Side-chain replacements in an antibody Fv directed at ribonuclease P protein component 1

The binder covered a patch of strands and loops, including the N-terminal segment, on ribonuclease P protein component 1 from an unclassified Candidatus Bathyarchaeota archaeon. All structures and binding outcomes were computed predictions, not measurements.

Target: MTPVTAENINRHELIGLNARVSGGNNKSQKKIKGSIVAETRNTLTLSNGKKEKTVSKGEASFIFNLGGTLVEVKGKTLIGRPEDRVKKKSKRDW

Starting Fv: VH: QVQLQQPGAEVVKPGASVRLSCKASGYTFTMFGINWVKQRPGQGLEWIGNITPYFDLANHNEKFKSKATLTADTSSSTAYMQLSSLTSDDSAVYYCARPAPGERYFAYWGQGTTLTVSS VL: DVQMTQSPASLSVSVGETVTITCRASENVGKFLAWYQQKQGKSPQLLVYAASNLAAGVPSRFSGSGSGTQYSLKINSLQSEDFGSYYCQHVYNSPTTFGSGTKLEIK

The two are predicted to dock like this:
Amino acid sequence: MTPVTAENINRHELIGLNARVSGGNNKSQKKIKGSIVAETRNTLTLSNGKKEKTVSKGEASFIFNLGGTLVEVKGKTLIGRPEDRVKKKSKRDW
Amino acid sequence: QVQLQQPGAEVVKPGASVRLSCKASGYTFTMFGINWVKQRPGQGLEWIGNITPYFDLANHNEKFKSKATLTADTSSSTAYMQLSSLTSDDSAVYYCARPAPGERYFAYWGQGTTLTVSS
Amino acid sequence: DVQMTQSPASLSVSVGETVTITCRASENVGKFLAWYQQKQGKSPQLLVYAASNLAAGVPSRFSGSGSGTQYSLKINSLQSEDFGSYYCQHVYNSPTTFGSGTKLEIK
Repeated sequence: MTPVTAENINRHELIGLNARVSGGNNKSQKKIKGSIVAETRNTLTLSNGKKEKTVSKGEASFIFNLGGTLVEVKGKTLIGRPEDRVKKKSKRDW
Repeated sequence: QVQLQQPGAEVVKPGASVRLSCKASGYTFTMFGINWVKQRPGQGLEWIGNITPYFDLANHNEKFKSKATLTADTSSSTAYMQLSSLTSDDSAVYYCARPAPGERYFAYWGQGTTLTVSS
Repeated sequence: DVQMTQSPASLSVSVGETVTITCRASENVGKFLAWYQQKQGKSPQLLVYAASNLAAGVPSRFSGSGSGTQYSLKINSLQSEDFGSYYCQHVYNSPTTFGSGTKLEIK
């Protein structure tokens, strides 16, 4: 299984990654952290082991722990169903 | 400028515990993990584990899980490794190291603490 | 755990020579591989990351190559400051592991 990196995270499975909401318009979300337990087209669900919280991808930024290095990702770049997002080609400019 | 400062030497008796420190400066301490690496005299390098302060998360090489406890104090920008039940096999140089941004490779290293376990 | 087999263990060479150090992983590590230089009495320093990229400030006489399970570090036209120990490391999965090292000595 290819390790998740800063370059592939937008096309990588997110389930099991540790993440924290690092920004967005909803100030109460900034304390949400845990491992990713579910993903839909528009949401990520984070679990701290006791509670689960679901966060809109489009309204937040996330910091992911990639083996001790941290990568910040704007949630809008993660929009898409997991199966489509993982298979999507990386470039569509022009 | 990124710096990781470690004491040069520690001498301890068998069976005791010791807490080694790694004081970070020149960057936002919470935004990077601190890795610990063991090197016995004339031998190679072994990864012990890391502490990621942003997540309050420690991960260990299974070989060291019962030997080492990894913590961090964000108010002093210092990572700690406590080694327990010391034996002569624990005599080594211990390094702390930090990855490059967005990478898993260790770009910054402390100068190492030489631990001597002596009866 | 991925085991890293590094060879040779030591090498006695002269300034100006070209050397190649090899590192074999027990499984495919997908170019998630680094090389470190450790001079006598000093901490390791990153030389190469992602199998072939030179770290900042590393002279072009160093080069890394390889893929899959086989990786090499090449040093062209050795300089006196290049003597010391060299280690490979994979960062493919946990635990990250190092090769046993290659000690490069003046002949």

Numbering is sequential along each chain. HC and LC mark the binder's heavy and light chains, and unmarked residues belong to the target. Each variant was built on and compared with the working design, the best one up to that point.

The first variant combined HC G102T and E103G in CDR-H3, where both original residues hydrogen-bonded to Thr69 through their backbones. In silico, it looked like a large downgrade in binding. No reliable pose emerged. Adding a branched side chain while freeing the neighbouring backbone may have disturbed the loop.

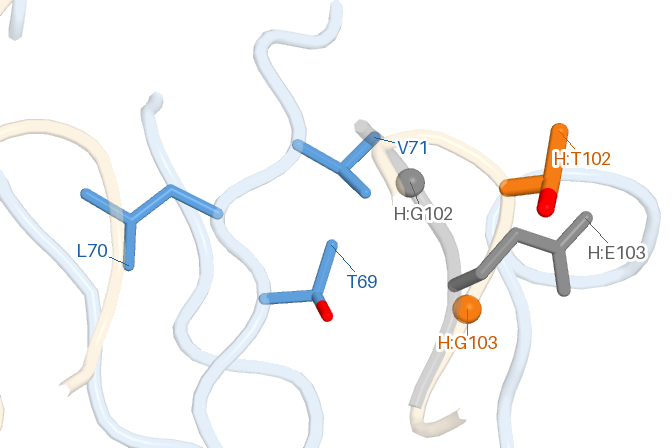
HC G102T and E103G near Thr69, Leu70 and Val71, with old side chains gray, new ones orange and target residues blue. These views use one predicted model apiece and draw its polar contacts as dashes; only those that persist from model to model count as bonds in the text.

HC G102F was paired with LC Y92K, which replaced a CDR-L3 tyrosine that lay against Pro3 and hydrogen-bonded to the Met1 backbone. This variant was expected to bind far less tightly. Its placement was uncertain, and neither replacement could be blamed individually.

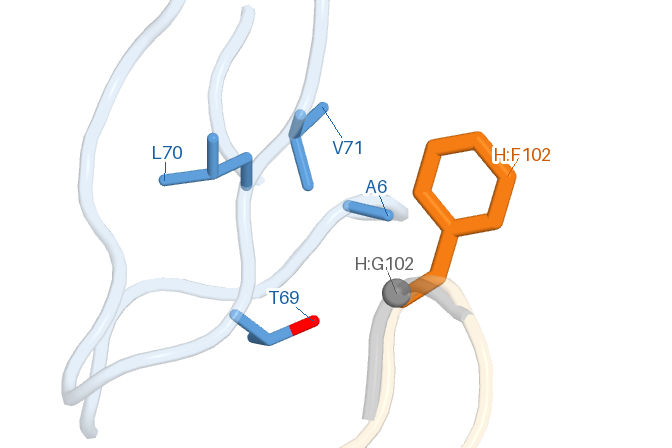
HC G102F overlaid on the earlier design's pose, with Ala6, Thr69, Leu70 and Val71.

HC Y54N and F55V changed two CDR-H2 aromatics. Both had touched Arg20, Ile63 and Leu70, and HC Phe55 also reached Asn18, Ala19, Phe64 and Asn65. The variant performed far worse in the prediction and could not be docked with confidence. The shorter side chains probably left much of this broad surface uncovered.

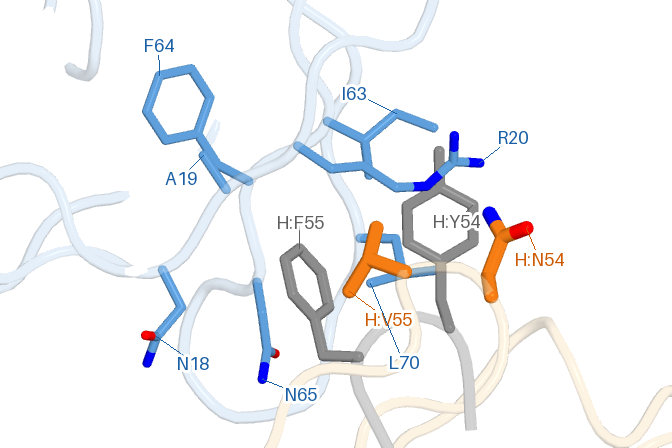
HC Y54N and F55V with Asn18, Ala19, Arg20, Ile63, Phe64, Asn65 and Leu70.

HC Y54W alone enlarged the ring resting on Arg20, Ile63 and Leu70. Predicted affinity fell sharply. No dependable pose was found, suggesting that the rigid indole was too bulky here.

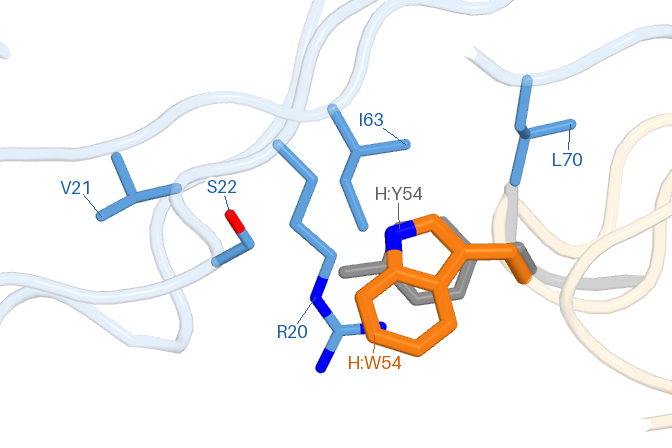
HC Y54W with Arg20, Val21, Ser22, Ile63 and Leu70.

HC P101N replaced a CDR-H3 proline that only grazed Thr69. It left the modelled interaction essentially unchanged and was not kept. The asparagine was equally peripheral, which probably explained the tolerance.

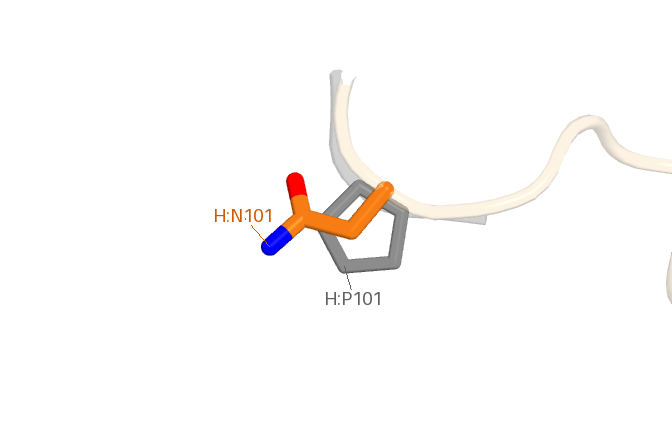
HC P101N, with no target residue close enough to be drawn.

HC T52V was combined with LC V91T. The CDR-H2 threonine had brushed Asn65, Gly68 and Leu70, while the LC valine had no consistent target contact. Computationally the pair looked like an upgrade, and it became the working design. HC Val52 settled against Asn65, whereas LC Thr91 stayed off the target. Exchanging a hydroxyl for a methyl may have improved packing at HC 52, although the two effects were not separated.

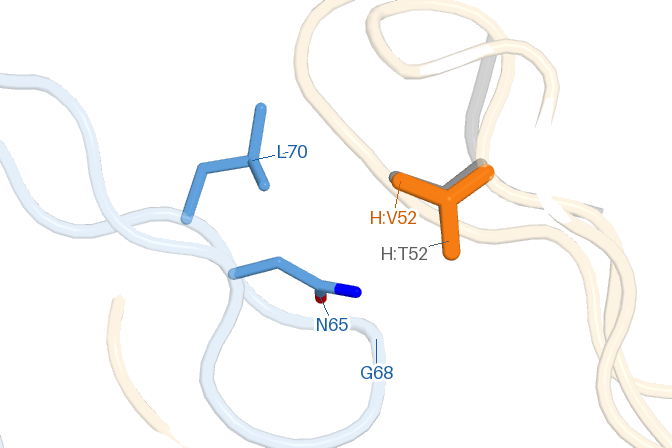
HC T52V with Asn65, Gly68 and Leu70.

LC Y92L replaced the tyrosine that, in this working design, lay against Pro3. The variant was predicted to bind less tightly. Leucine still touched Pro3, so the contacts did not explain the loss, though a flat aromatic ring may suit proline better.

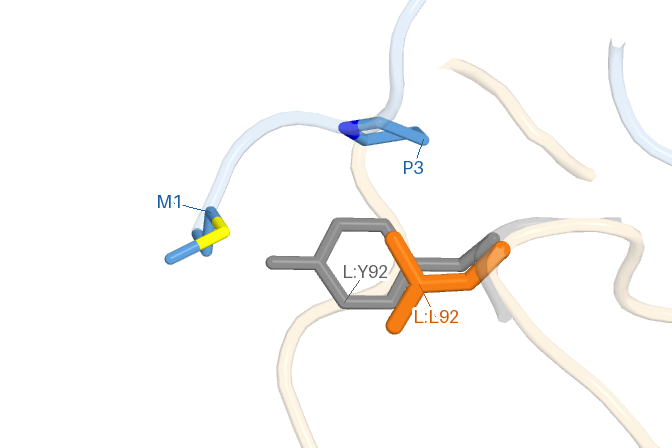
LC Y92L with Met1 and Pro3.

HC G102N, at the glycine bonded to Thr69, was joined by LC F32D, at a CDR-L1 phenylalanine covering Thr2, Pro3 and Thr5. Modelled performance was far worse, with no trustworthy pose. Putting a carboxylate in place of a ring against this uncharged segment was one plausible cause.

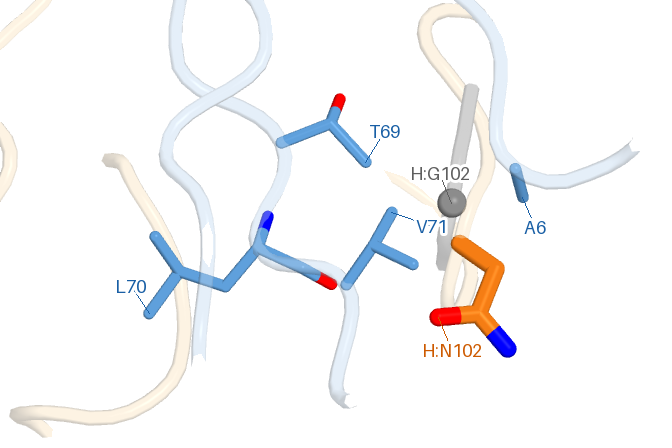
HC G102N with Ala6, Thr69, Leu70 and Val71.

HC Y54M exchanged the tyrosine on Arg20, Ile63 and Leu70 for a flexible, nonpolar chain. Predicted affinity rose, and the replacement was carried forward. Methionine kept those contacts and added a backbone hydrogen bond to Lys33. Nearby, HC Met31 shifted from Leu70 to Ile63, and HC Phe55 gained Lys33 while losing Ile63 and Phe64. Methionine probably adapted to this surface more readily than tyrosine or tryptophan.

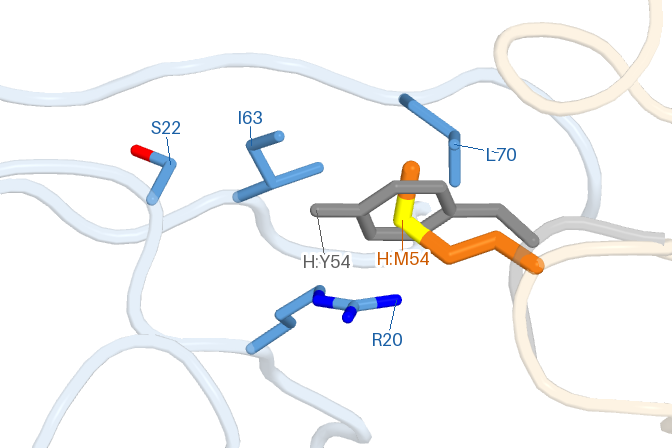
HC Y54M with Arg20, Ser22, Ile63 and Leu70.

HC M31F and P99T altered a CDR-H1 contact with Ile63 and a CDR-H3 contact with Thr69, respectively. Together they greatly weakened the computed interaction. Both new residues made only marginal contact, and HC Val52 moved from Asn65 to Gly68. The original shapes apparently fitted more closely.

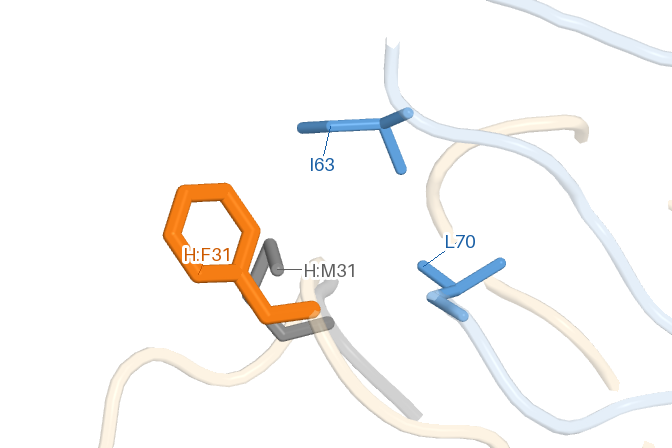
HC M31F with Ile63 and Leu70.

HC F32A trimmed a CDR-H1 ring that skimmed Gly68 and Leu70, while HC G102Y added a ring at the glycine bonded to Thr69. In silico this was an upgrade, and both replacements entered the working design. HC Ala32 remained marginal. HC Tyr102 kept the Thr69 bond, nestled against Ala6, Leu70 and Val71, and hydrogen-bonded to the Glu72 backbone. Tyrosine offered both nonpolar surface and a hydroxyl, and the alanine may have made room for it. The earlier phenylalanine at HC 102 lacked that hydroxyl and had different accompanying changes, so the source of the gain remained unresolved.

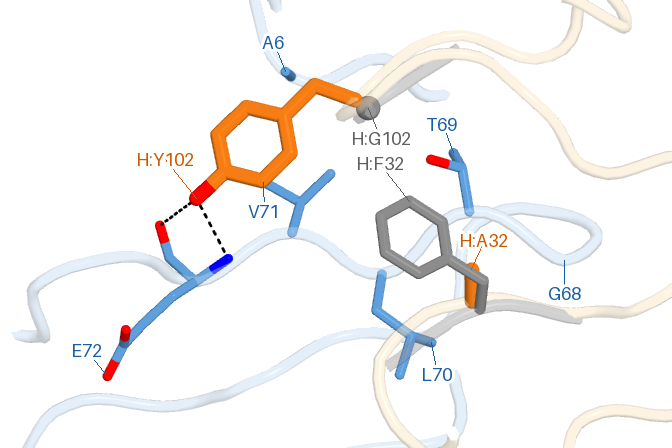
HC G102Y and F32A with Ala6, Gly68, Thr69, Leu70, Val71 and Glu72.

HC V52N changed the valine against Asn65, and LC Y92L changed the tyrosine that again engaged both Pro3 and the Met1 backbone. Binding was expected to be far weaker, and no pose was convincing. The leucine had already been unfavourable alone, and a polar amide at HC 52 may have added to the cost.

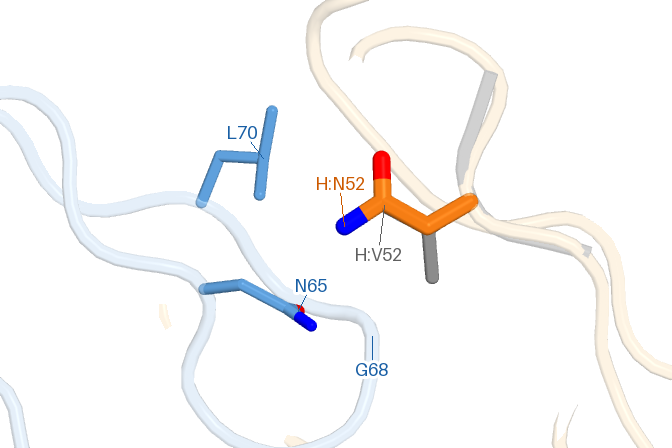
HC V52N overlaid on the earlier design's pose, with Asn65, Gly68 and Leu70.

HC T30I replaced a CDR-H1 threonine in faint contact with Leu70. The variant performed on par in the model and was not retained. Isoleucine only brushed Arg20 and Leu70, probably burying too little surface to matter.

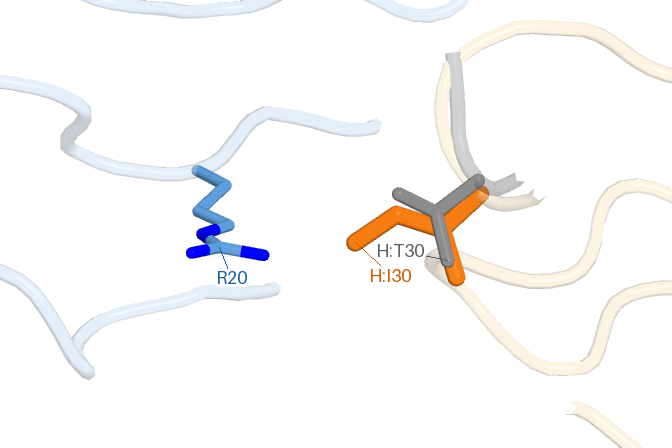
HC T30I with Arg20.

HC A32W placed a large ring where alanine had lightly touched Gly68 and Leu70. Predicted affinity dropped steeply. Tryptophan made only glancing contacts with Gly68, Thr69 and Leu70. Although HC Arg104 gained packing against Leu66, HC Tyr102 lost its Leu70 contact and Glu72 bond, suggesting that bulk at HC 32 displaced the tyrosine.

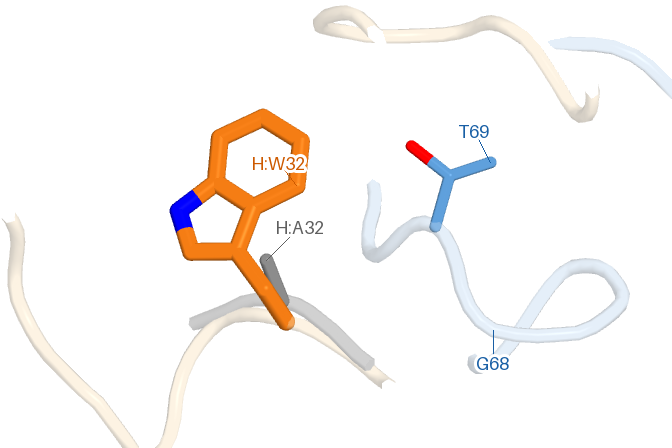
HC A32W with Gly68 and Thr69.

HC P99V and Y102T replaced the proline against Thr69 and the tyrosine spanning Ala6 and Thr69 to Glu72. The modelled interaction became much weaker. Valine preserved the Thr69 contact, but threonine merely grazed Ala6, Thr69 and Val71, and HC Arg104 lost its bond to the Leu66 backbone. Threonine was probably too short to stand in for the ring.

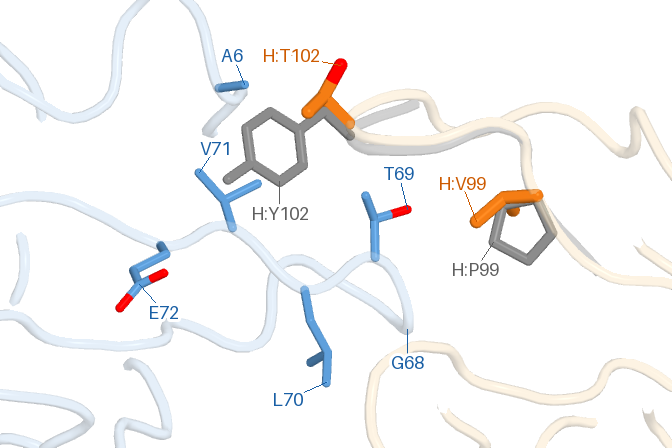
HC Y102T and P99V with Ala6, Gly68, Thr69, Leu70, Val71 and Glu72.

HC F55M and Y102M removed the phenylalanine covering Asn18, Ala19, Arg20, Lys33 and Asn65, along with the same CDR-H3 tyrosine. The calculation indicated a large downgrade. HC Met55 gained Ile63 but lost Lys33 and Asn18, the latter passing to HC Leu57, and the HC Met54 backbone bond switched from Lys33 to Arg20. HC Met102 kept Ala6, Thr69 and Val71 but lost Leu70 and Glu72, while HC Glu103 approached the like-charged Glu7. Reduced aromatic coverage and charge repulsion may both have contributed.

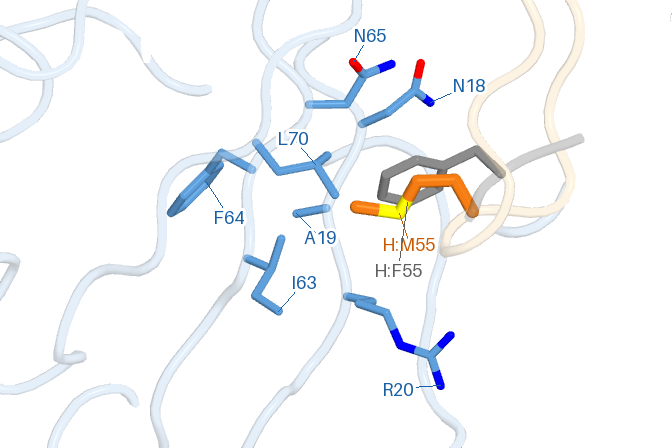
HC F55M with Asn18, Ala19, Arg20, Ile63, Phe64, Asn65 and Leu70.

The best design overall carried HC F32A, T52V, Y54M and G102Y with LC V91T. It had a confidently modelled interface and was predicted to bind far better than the starting Fv.

Final Fv: VH: QVQLQQPGAEVVKPGASVRLSCKASGYTFTMAGINWVKQRPGQGLEWIGNIVPMFDLANHNEKFKSKATLTADTSSSTAYMQLSSLTSDDSAVYYCARPAPYERYFAYWGQGTTLTVSS VL: DVQMTQSPASLSVSVGETVTITCRASENVGKFLAWYQQKQGKSPQLLVYAASNLAAGVPSRFSGSGSGTQYSLKINSLQSEDFGSYYCQHTYNSPTTFGSGTKLEIK

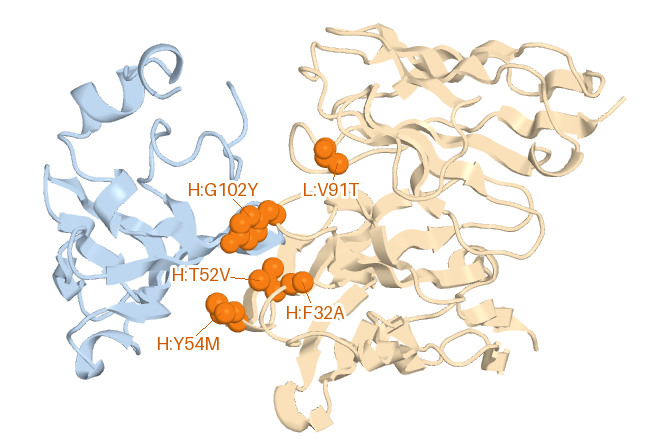
The whole final complex, with the target pale blue, the binder pale orange and side chains that differ from the start as orange spheres.

The predictions favoured close, largely nonpolar packing across Arg20, Ile63, Asn65 and Leu70, supplied by methionines at HC 31 and 54, valine at HC 52 and phenylalanine at HC 55. Along Thr69 to Glu72, they favoured proline at HC 99 and tyrosine at HC 102, with a small residue at HC 32. Aromatics at LC 32 and 92 covered the region around Pro3. Hydrogen bonds from HC Gly33 to Gly68, HC Glu103 to Thr69, and HC Arg104 to Val4 and Leu66 completed the interface, while HC 30 and 101 tolerated the replacements tried. The clearest changes to avoid were tryptophan at HC 32 or 54 and leucine at LC 92. Replacing the contacting aromatics with short or charged side chains was also disfavoured, although that evidence came only from paired replacements.